Q: The target is a bacterial DUF4291 domain-containing protein.

Target sequence: MHSVPYAALQPTWPRQGRHILARFDADAIDVYQAYRPAIAQFAVAHQRFGGEFSYERMSWIKPNFLWMMYRAGWAQKQGQERILAIRLPRVFFDDLLRAAVPSTFDPVRFASHAAWKDAVQQSDVRLQWDPDHAPDGSALPRRALQLGLRGQALRQYGERQAISITDITDFVHAQAANLRHGEAALQVPHERVYVPPASAARNVGLDDQ

Starting minibinder sequence: NALKKLFDDSIAFAREKRAQGFTKKEIRAQLLYIVSFLAGIDYGLTPNQIQDFLDYFLENHFGKLFE

In silico complex, binder last:
Amino acid sequence: MHSVPYAALQPTWPRQGRHILARFDADAIDVYQAYRPAIAQFAVAHQRFGGEFSYERMSWIKPNFLWMMYRAGWAQKQGQERILAIRLPRVFFDDLLRAAVPSTFDPVRFASHAAWKDAVQQSDVRLQWDPDHAPDGSALPRRALQLGLRGQALRQYGERQAISITDITDFVHAQAANLRHGEAALQVPHERVYVPPASAARNVGLDDQ
Amino acid sequence: NALKKLFDDSIAFAREKRAQGFTKKEIRAQLLYIVSFLAGIDYGLTPNQIQDFLDYFLENHFGKLFE
Repeated sequence: MHSVPYAALQPTWPRQGRHILARFDADAIDVYQAYRPAIAQFAVAHQRFGGEFSYERMSWIKPNFLWMMYRAGWAQKQGQERILAIRLPRVFFDDLLRAAVPSTFDPVRFASHAAWKDAVQQSDVRLQWDPDHAPDGSALPRRALQLGLRGQALRQYGERQAISITDITDFVHAQAANLRHGEAALQVPHERVYVPPASAARNVGLDDQ
Repeated sequence: NALKKLFDDSIAFAREKRAQGFTKKEIRAQLLYIVSFLAGIDYGLTPNQIQDFLDYFLENHFGKLFE
């Protein structure tokens, strides 16, 4: 795993607002998921999700590493002992952003609760913005995004779209150990602000520059 | 609270479907779909809370309804 000192990287990130922090290049973006060993082992071996993985429940992806660490307790949480990095085509990820419907009613965007519920029913992608967190778990004024996938979007994600699936749990454990010595010892993936095409950015409500 | 309401409603849903003749496997699939997809909307729960609920409920309570 290519990594950067957290202390050098954190000052380059926005302090507040809705931003997608991710590791990406010209063609691909990384997202994370945490699963029990049986699901993770199948995914790494086959480079797709299957076996004990369920396509019958909405499954959530996070592009932000530290948000995943907060969720999974640095791979210590039962059922989330393995952390996967899934490399996706940017085009596919941007299409997910364009399809995403928010998890809460927004009267600026929807004329009624019924219109919002109709939009939810018609989309395979759900949007959630939550507080982002510092390495020690404290909440930040920056928001972190996750996308819920179901139906055809989940099938494309799990069966066809992954460029690679890597178990990064050893890296996670090493950084959890480093963090016990303070933030100066922490290494994280080289995350930057991801700026998708304008239609995707507008649909998910990025604050940005 | 919303988690207690979801728990009680999930028990009631499973019992109703069992009485209608659905199998354990079918009821599990229906619960997974409905709760993962709609509980945030219907109960105001976050995705993390819903995922934790499903794992807890399926591990500790769902099977007992069929014993």

A: All structures and binding outcomes here are computed predictions, not measurements.

Q: What does Gln51Asp do in the binder's third helix?

A: Gln51 only grazes the target's Arg57 and Arg71. The mutant is a better predicted binder and becomes the parent sequence. Asp51 forms a salt bridge and a backbone hydrogen bond with Arg57, so the gain probably comes from placing a negative charge beside that positive side chain.

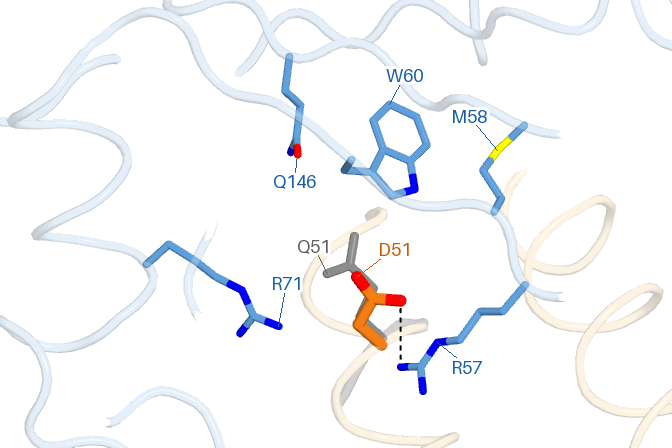
Gln51Asp, with the old side chain in gray, the new one in orange, and target residues including Arg57 and Arg71 in blue. Only one of the repeated predictions is pictured each time, with dashes for its possible hydrogen bonds; the text counts only contacts that most of the models share.

Q: What about Asp51Ala at the same position?

A: This removes the carboxylate that pairs with the target's Arg57. The mutant is expected to be a much weaker binder, so Asp51 stays. Alanine keeps the backbone hydrogen bond but loses the salt bridge, which suggests that the charge is what matters here.

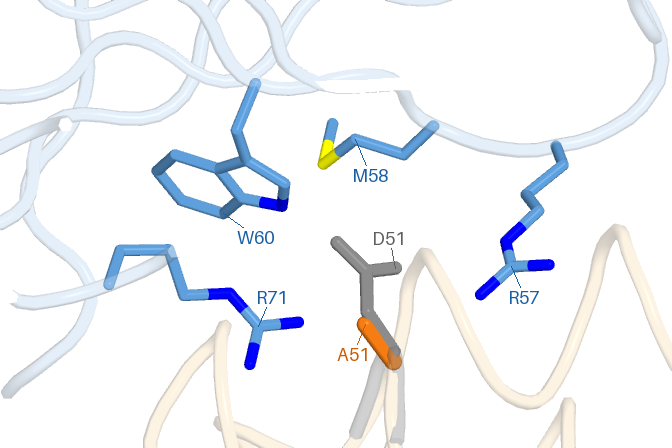
Asp51Ala beside target residues Arg57, Met58, Trp60 and Arg71.

Q: How does Ser36Tyr/Pro47Trp fare?

A: Ser36, in the binder's second helix, rests against the target's Arg57 and Met58 and hydrogen-bonds to the Met58 backbone. Pro47, in the third, touches the target's Trp60, Gln128 and Gln146. Replacing both gives a far poorer predicted binder, which cannot be placed reliably on the target. The large rings may not fit, though neither change can be blamed separately.

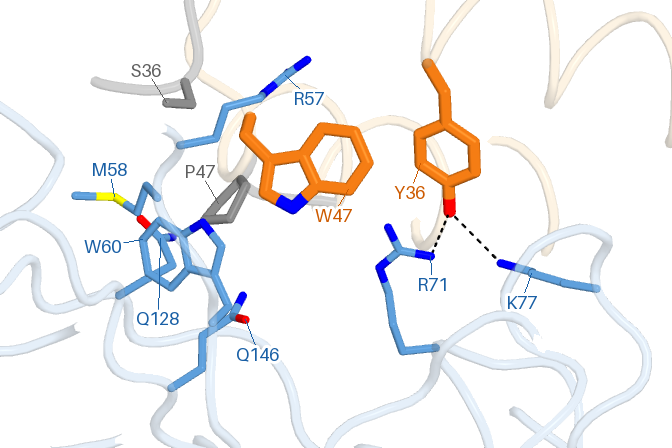
Ser36Tyr/Pro47Trp with target residues including Arg57, Met58, Trp60 and Gln128.

Q: And Leu32Lys, in the second helix?

A: Leu32 lies against the target's Arg57. With lysine there, the design is expected to be a much weaker binder than the parent sequence, and no dependable arrangement of the complex emerges. A likely reason is that a nonpolar contact gives way to a positive charge that repels the arginine.

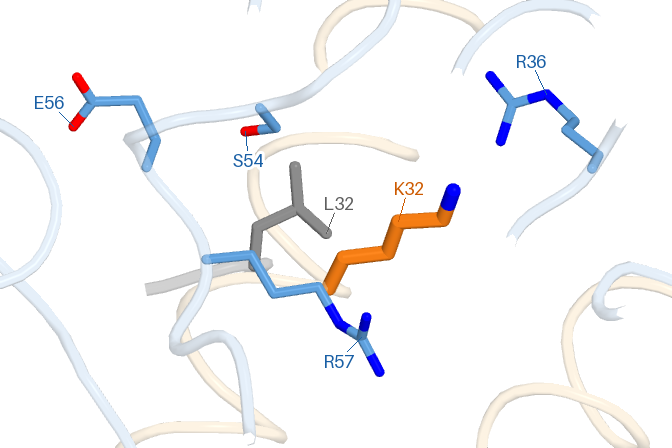
Leu32Lys near target residues Arg36, Ser54, Glu56 and Arg57.

Q: What happens with Ala14Val/Phe37Ala?

A: Ala14, in the binder's first helix, has no consistent contact with the target. Phe37, in the second, touches the target's Met58, Val120, Gln121, Arg126 and Arg150, with a backbone hydrogen bond to Arg126. This mutant is a better predicted binder, and both changes enter the parent sequence.

Ala37 keeps the hydrogen bond and the Arg150 contact, while Val14 still makes no lasting contact. The contacts alone don't explain the gain. Removing the ring might ease crowding, or valine might help the binder's own packing, but the effects are not separated.

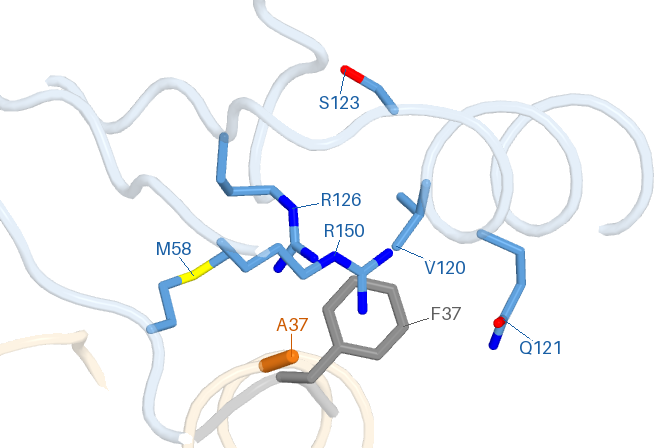
Phe37Ala among target residues including Met58, Val120, Arg126 and Arg150.

Q: What does Tyr33Arg do, a turn away in the second helix?

A: Tyr33 hydrogen-bonds to the target's Arg150. The mutant is expected to be a stronger binder, and Arg33 is carried forward. It forms a salt bridge with the target's Glu56, and their backbones share a hydrogen bond. The binder's Leu32 now reaches Glu56 too, while its Ala37 loses touch with Arg150. The helix may settle better against the Glu56 loop, through either the arginine's arrival or the ring's departure.

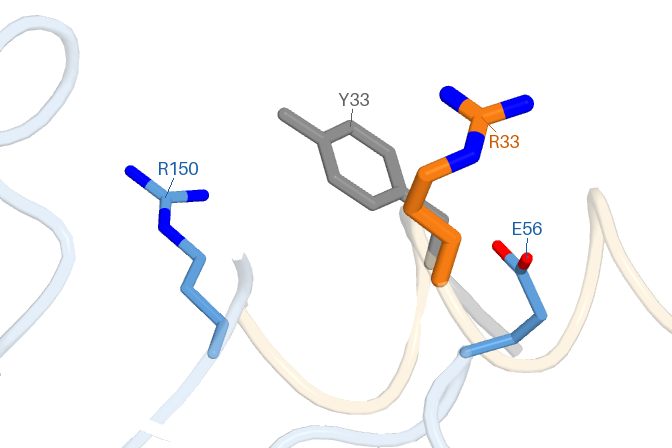
Tyr33Arg with target residues Glu56 and Arg150.

Q: How about Pro47Ala/Asn48Asp?

A: In the parent sequence, Pro47 touches the target's Trp60 and Gln128. Asn48 leans on the target's Arg71 and hydrogen-bonds to it and to Gln146. Predicted binding is about the same, so neither change is kept. Ala47 still touches Trp60 and makes a backbone hydrogen bond to Gln128, while Asp48 forms salt bridges with the target's Lys62 and Arg71. Each change could be neutral, or they could offset one another.

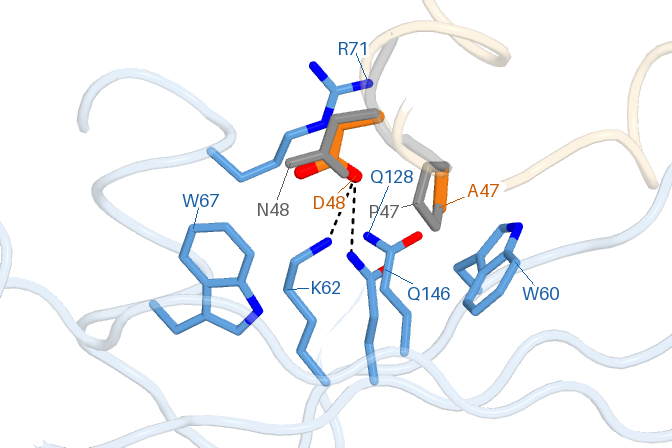
Pro47Ala/Asn48Asp with target residues including Trp60, Lys62, Arg71 and Gln128.

Q: What comes of Asp52Glu/Leu54Tyr, further along the third helix?

A: Asp52 makes a salt bridge with the target's Arg71, and Leu54 sits against its Arg57. The result is a far poorer predicted binder, with no trustworthy position on the target. The longer acid may spoil the pairing, or the tyrosine may crowd Arg57. Either or both could be responsible.

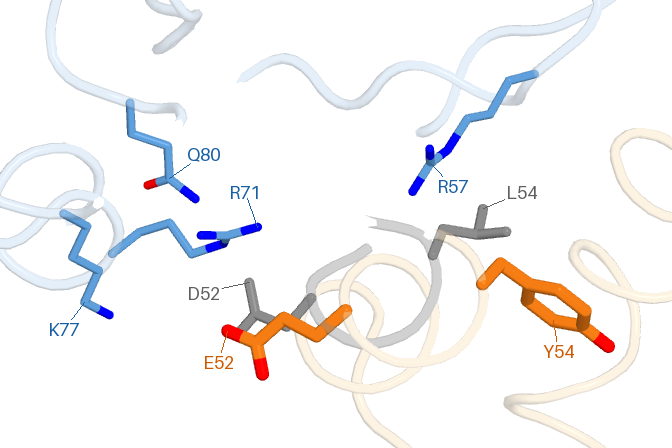
Asp52Glu/Leu54Tyr near target residues Arg57, Arg71, Lys77 and Gln80.

Q: And Asn48Asp by itself?

A: Asn48 hydrogen-bonds to the target's Arg71 and Gln146. The mutant is a comparable predicted binder, and the parent sequence stands. Asp48 again pairs with the target's Lys62 and Arg71 and keeps the Gln146 bond. Elsewhere, binder Asp52 gains a hydrogen bond to target Gln80, and binder Ala29 loses contact with target Glu56. The salt bridges may only repay the cost of drawing a charge out of water. This result also suggests that Pro47Ala is close to neutral.

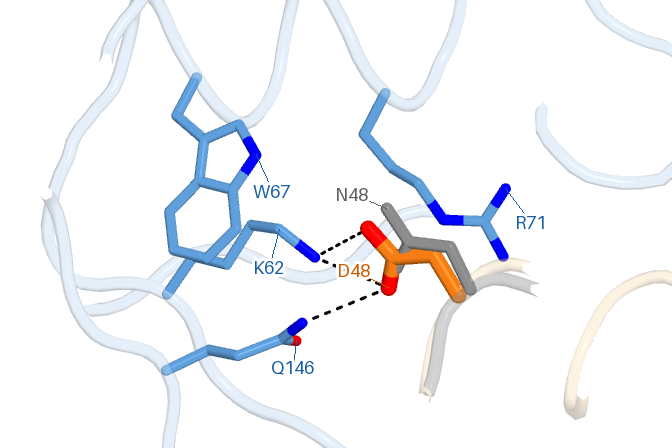
Asn48Asp beside target residues Lys62, Trp67, Arg71 and Gln146.

Q: What does Ala39Glu do in the loop after the second helix?

A: Ala39 touches the target's Trp60 and makes a backbone hydrogen bond to its Arg126. Expected binding hardly changes, so alanine stays. Glu39 instead meets the target's Trp116 and Val120 and forms a salt bridge with Lys117, while binder Asn48 gains a hydrogen bond to target Lys62. This looks like an even trade of contacts.

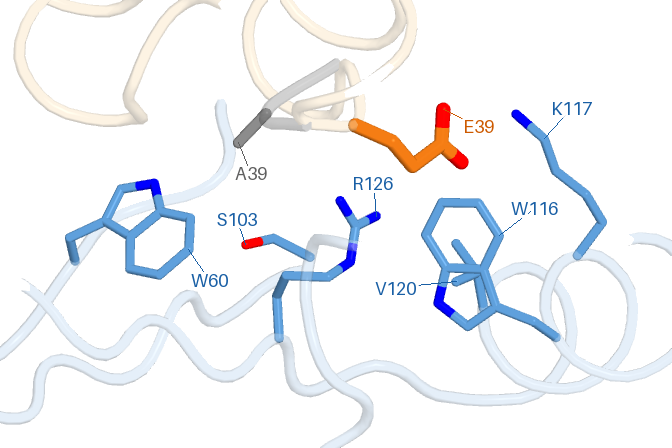
Ala39Glu with target residues including Trp60, Trp116, Lys117 and Val120.

Q: How does Ser36Thr compare with the parent sequence?

A: Ser36 lies against the target's Arg57 and Met58, hydrogen-bonded to the Met58 backbone. The mutant is expected to be a much weaker binder. Thr36 makes the same contacts, so they don't account for the drop. Its extra methyl group may strain a tight fit, or its branched side chain may suit the helix less well.

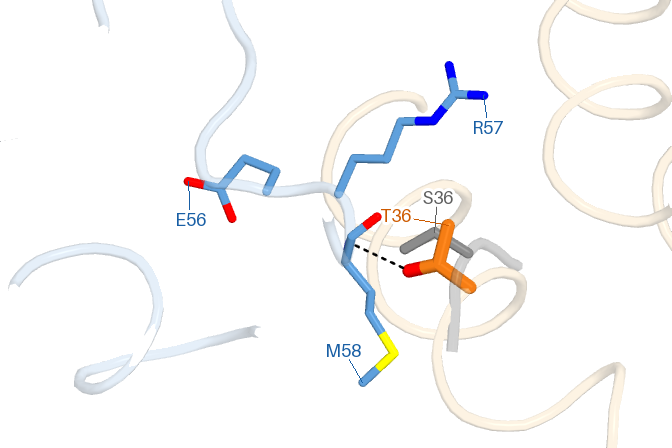
Ser36Thr against target residues Glu56, Arg57 and Met58.

Q: What about Arg33Val?

A: Arg33 holds the target's Glu56 through a salt bridge and a hydrogen bond between backbones. The mutant is neither a better nor a poorer predicted binder, and Arg33 remains. Val33 simply rests against Glu56, while the binder's Ala37 and Ile41 regain contact with the target's Arg150 and Lys117, respectively. Since valine does about as well without a charge, the earlier gain may owe more to losing tyrosine than to the salt bridge.

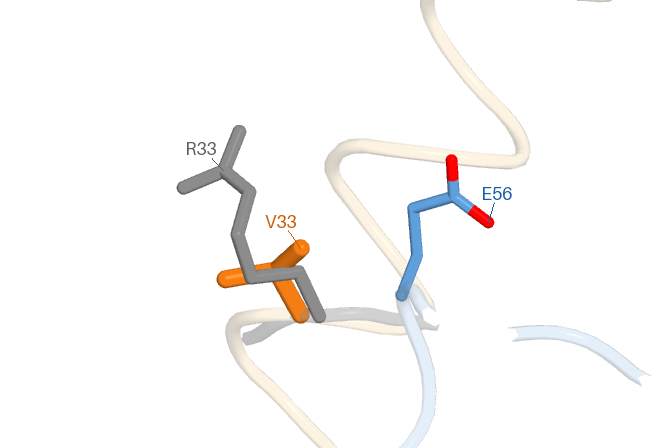
Arg33Val next to target residue Glu56.

Q: And Ser36Lys?

A: This replaces the small hydroxyl side chain nestled against the target's Arg57 and Met58. The mutant is a far poorer predicted binder, and its placement is too uncertain to assign contacts. Lysine brings a positive charge near Arg57, but uncharged threonine also fares badly, so limited room is the simpler inference.

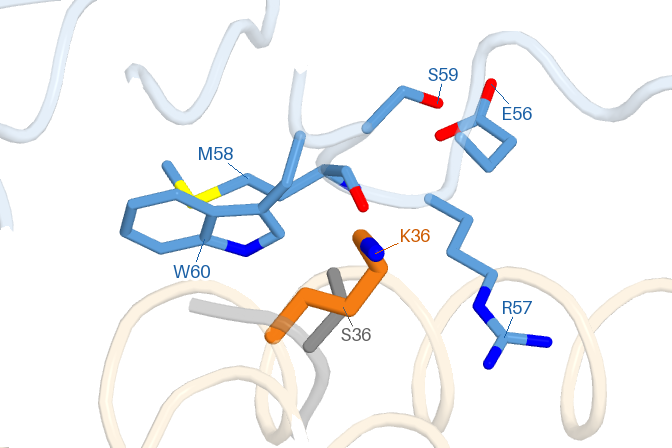
Ser36Lys laid onto the parent sequence's pose, with target residues including Arg57, Met58 and Trp60.

Q: What is the effect of Ala37Thr?

A: In the parent sequence, Ala37 touches the target's Met58 and makes a backbone hydrogen bond to its Arg126. Predicted binding is essentially unchanged, and alanine is retained. Thr37 keeps that bond and touches the target's Arg150 in place of Met58. A backbone bond needs no particular side chain, which may be why either small residue serves.

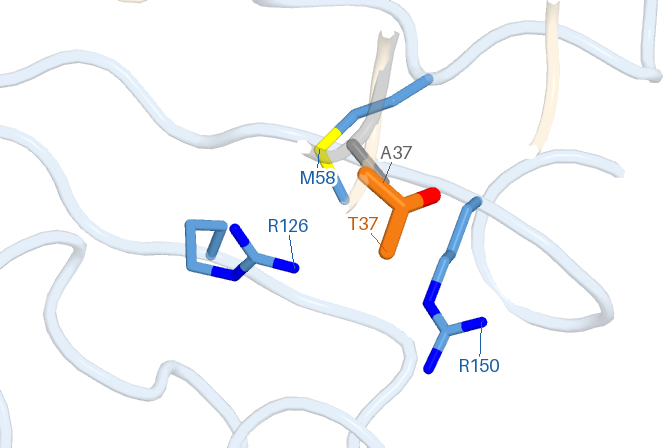
Ala37Thr with target residues Met58, Arg126 and Arg150.

Q: How does Asn48Trp turn out?

A: Asn48 contacts the target's Arg71 and Gln146 through hydrogen bonds. The mutant is expected to bind about as well as the parent sequence and is not kept. Trp48 gives up those bonds and lies against the target's Tyr70 and Arg71, while binder Ala37 picks up target Arg150. The position seems to have room for either polar or aromatic contacts.

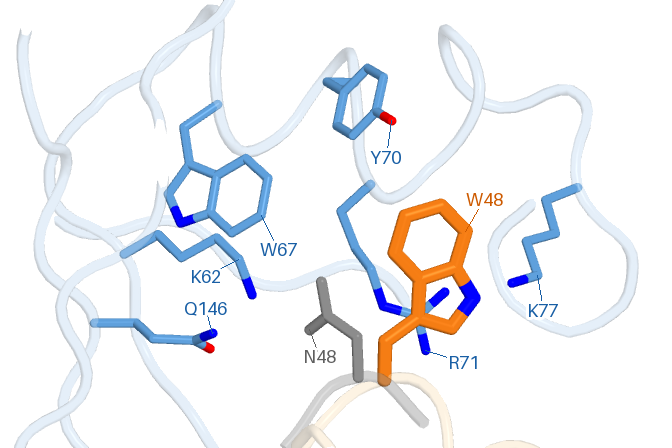
Asn48Trp among target residues including Tyr70, Arg71 and Gln146.

Q: Which design ranks highest overall?

A: The one carrying Ala14Val/Tyr33Arg/Phe37Ala/Gln51Asp. It is a far better predicted binder than the starting design, and its interface is modelled with confidence.

Its sequence: NALKKLFDDSIAFVREKRAQGFTKKEIRAQLLRIVSALAGIDYGLTPNQIDDFLDYFLENHFGKLFE

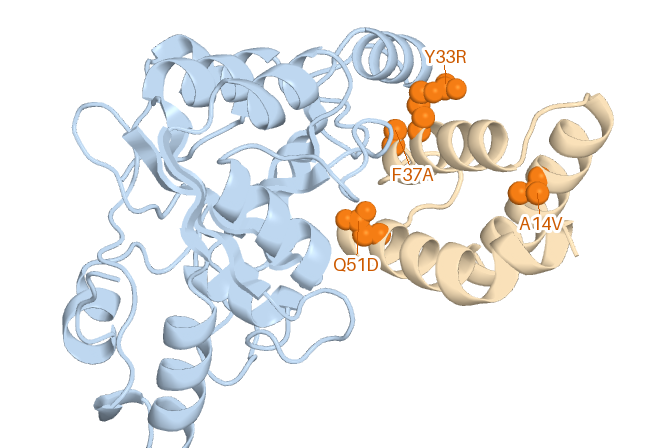
The whole final complex, with the target in pale blue, the binder in pale orange and the side chains that differ from the start as orange spheres.

Q: What does this target want from a binder?

A: The predictions favor a binder built around the target's Arg57. Binder Asp51 and Asp55 supply negative charge, with the direct evidence coming from position 51, while Leu32 and Leu54 provide nonpolar contact. Serine is favored at binder position 36, against the target's Met58 backbone. Further out, binder Asp52 and Asp42 pair with target Arg71 and Lys117, and binder Ile41 covers target Trp116 and Val120, though no mutant isolates these contributions.

On the binder, position 33 does better with arginine or valine than with tyrosine, 37 accepts alanine or threonine, and 48 tolerates asparagine, aspartate or tryptophan. Extra salt bridges from 39 or 48 bring no predicted gain. The predictions argue against removing the acid at 51, putting lysine at 32 or enlarging Ser36. Tryptophan at 47, glutamate at 52 and tyrosine at 54 also call for caution, although each appears only alongside another change.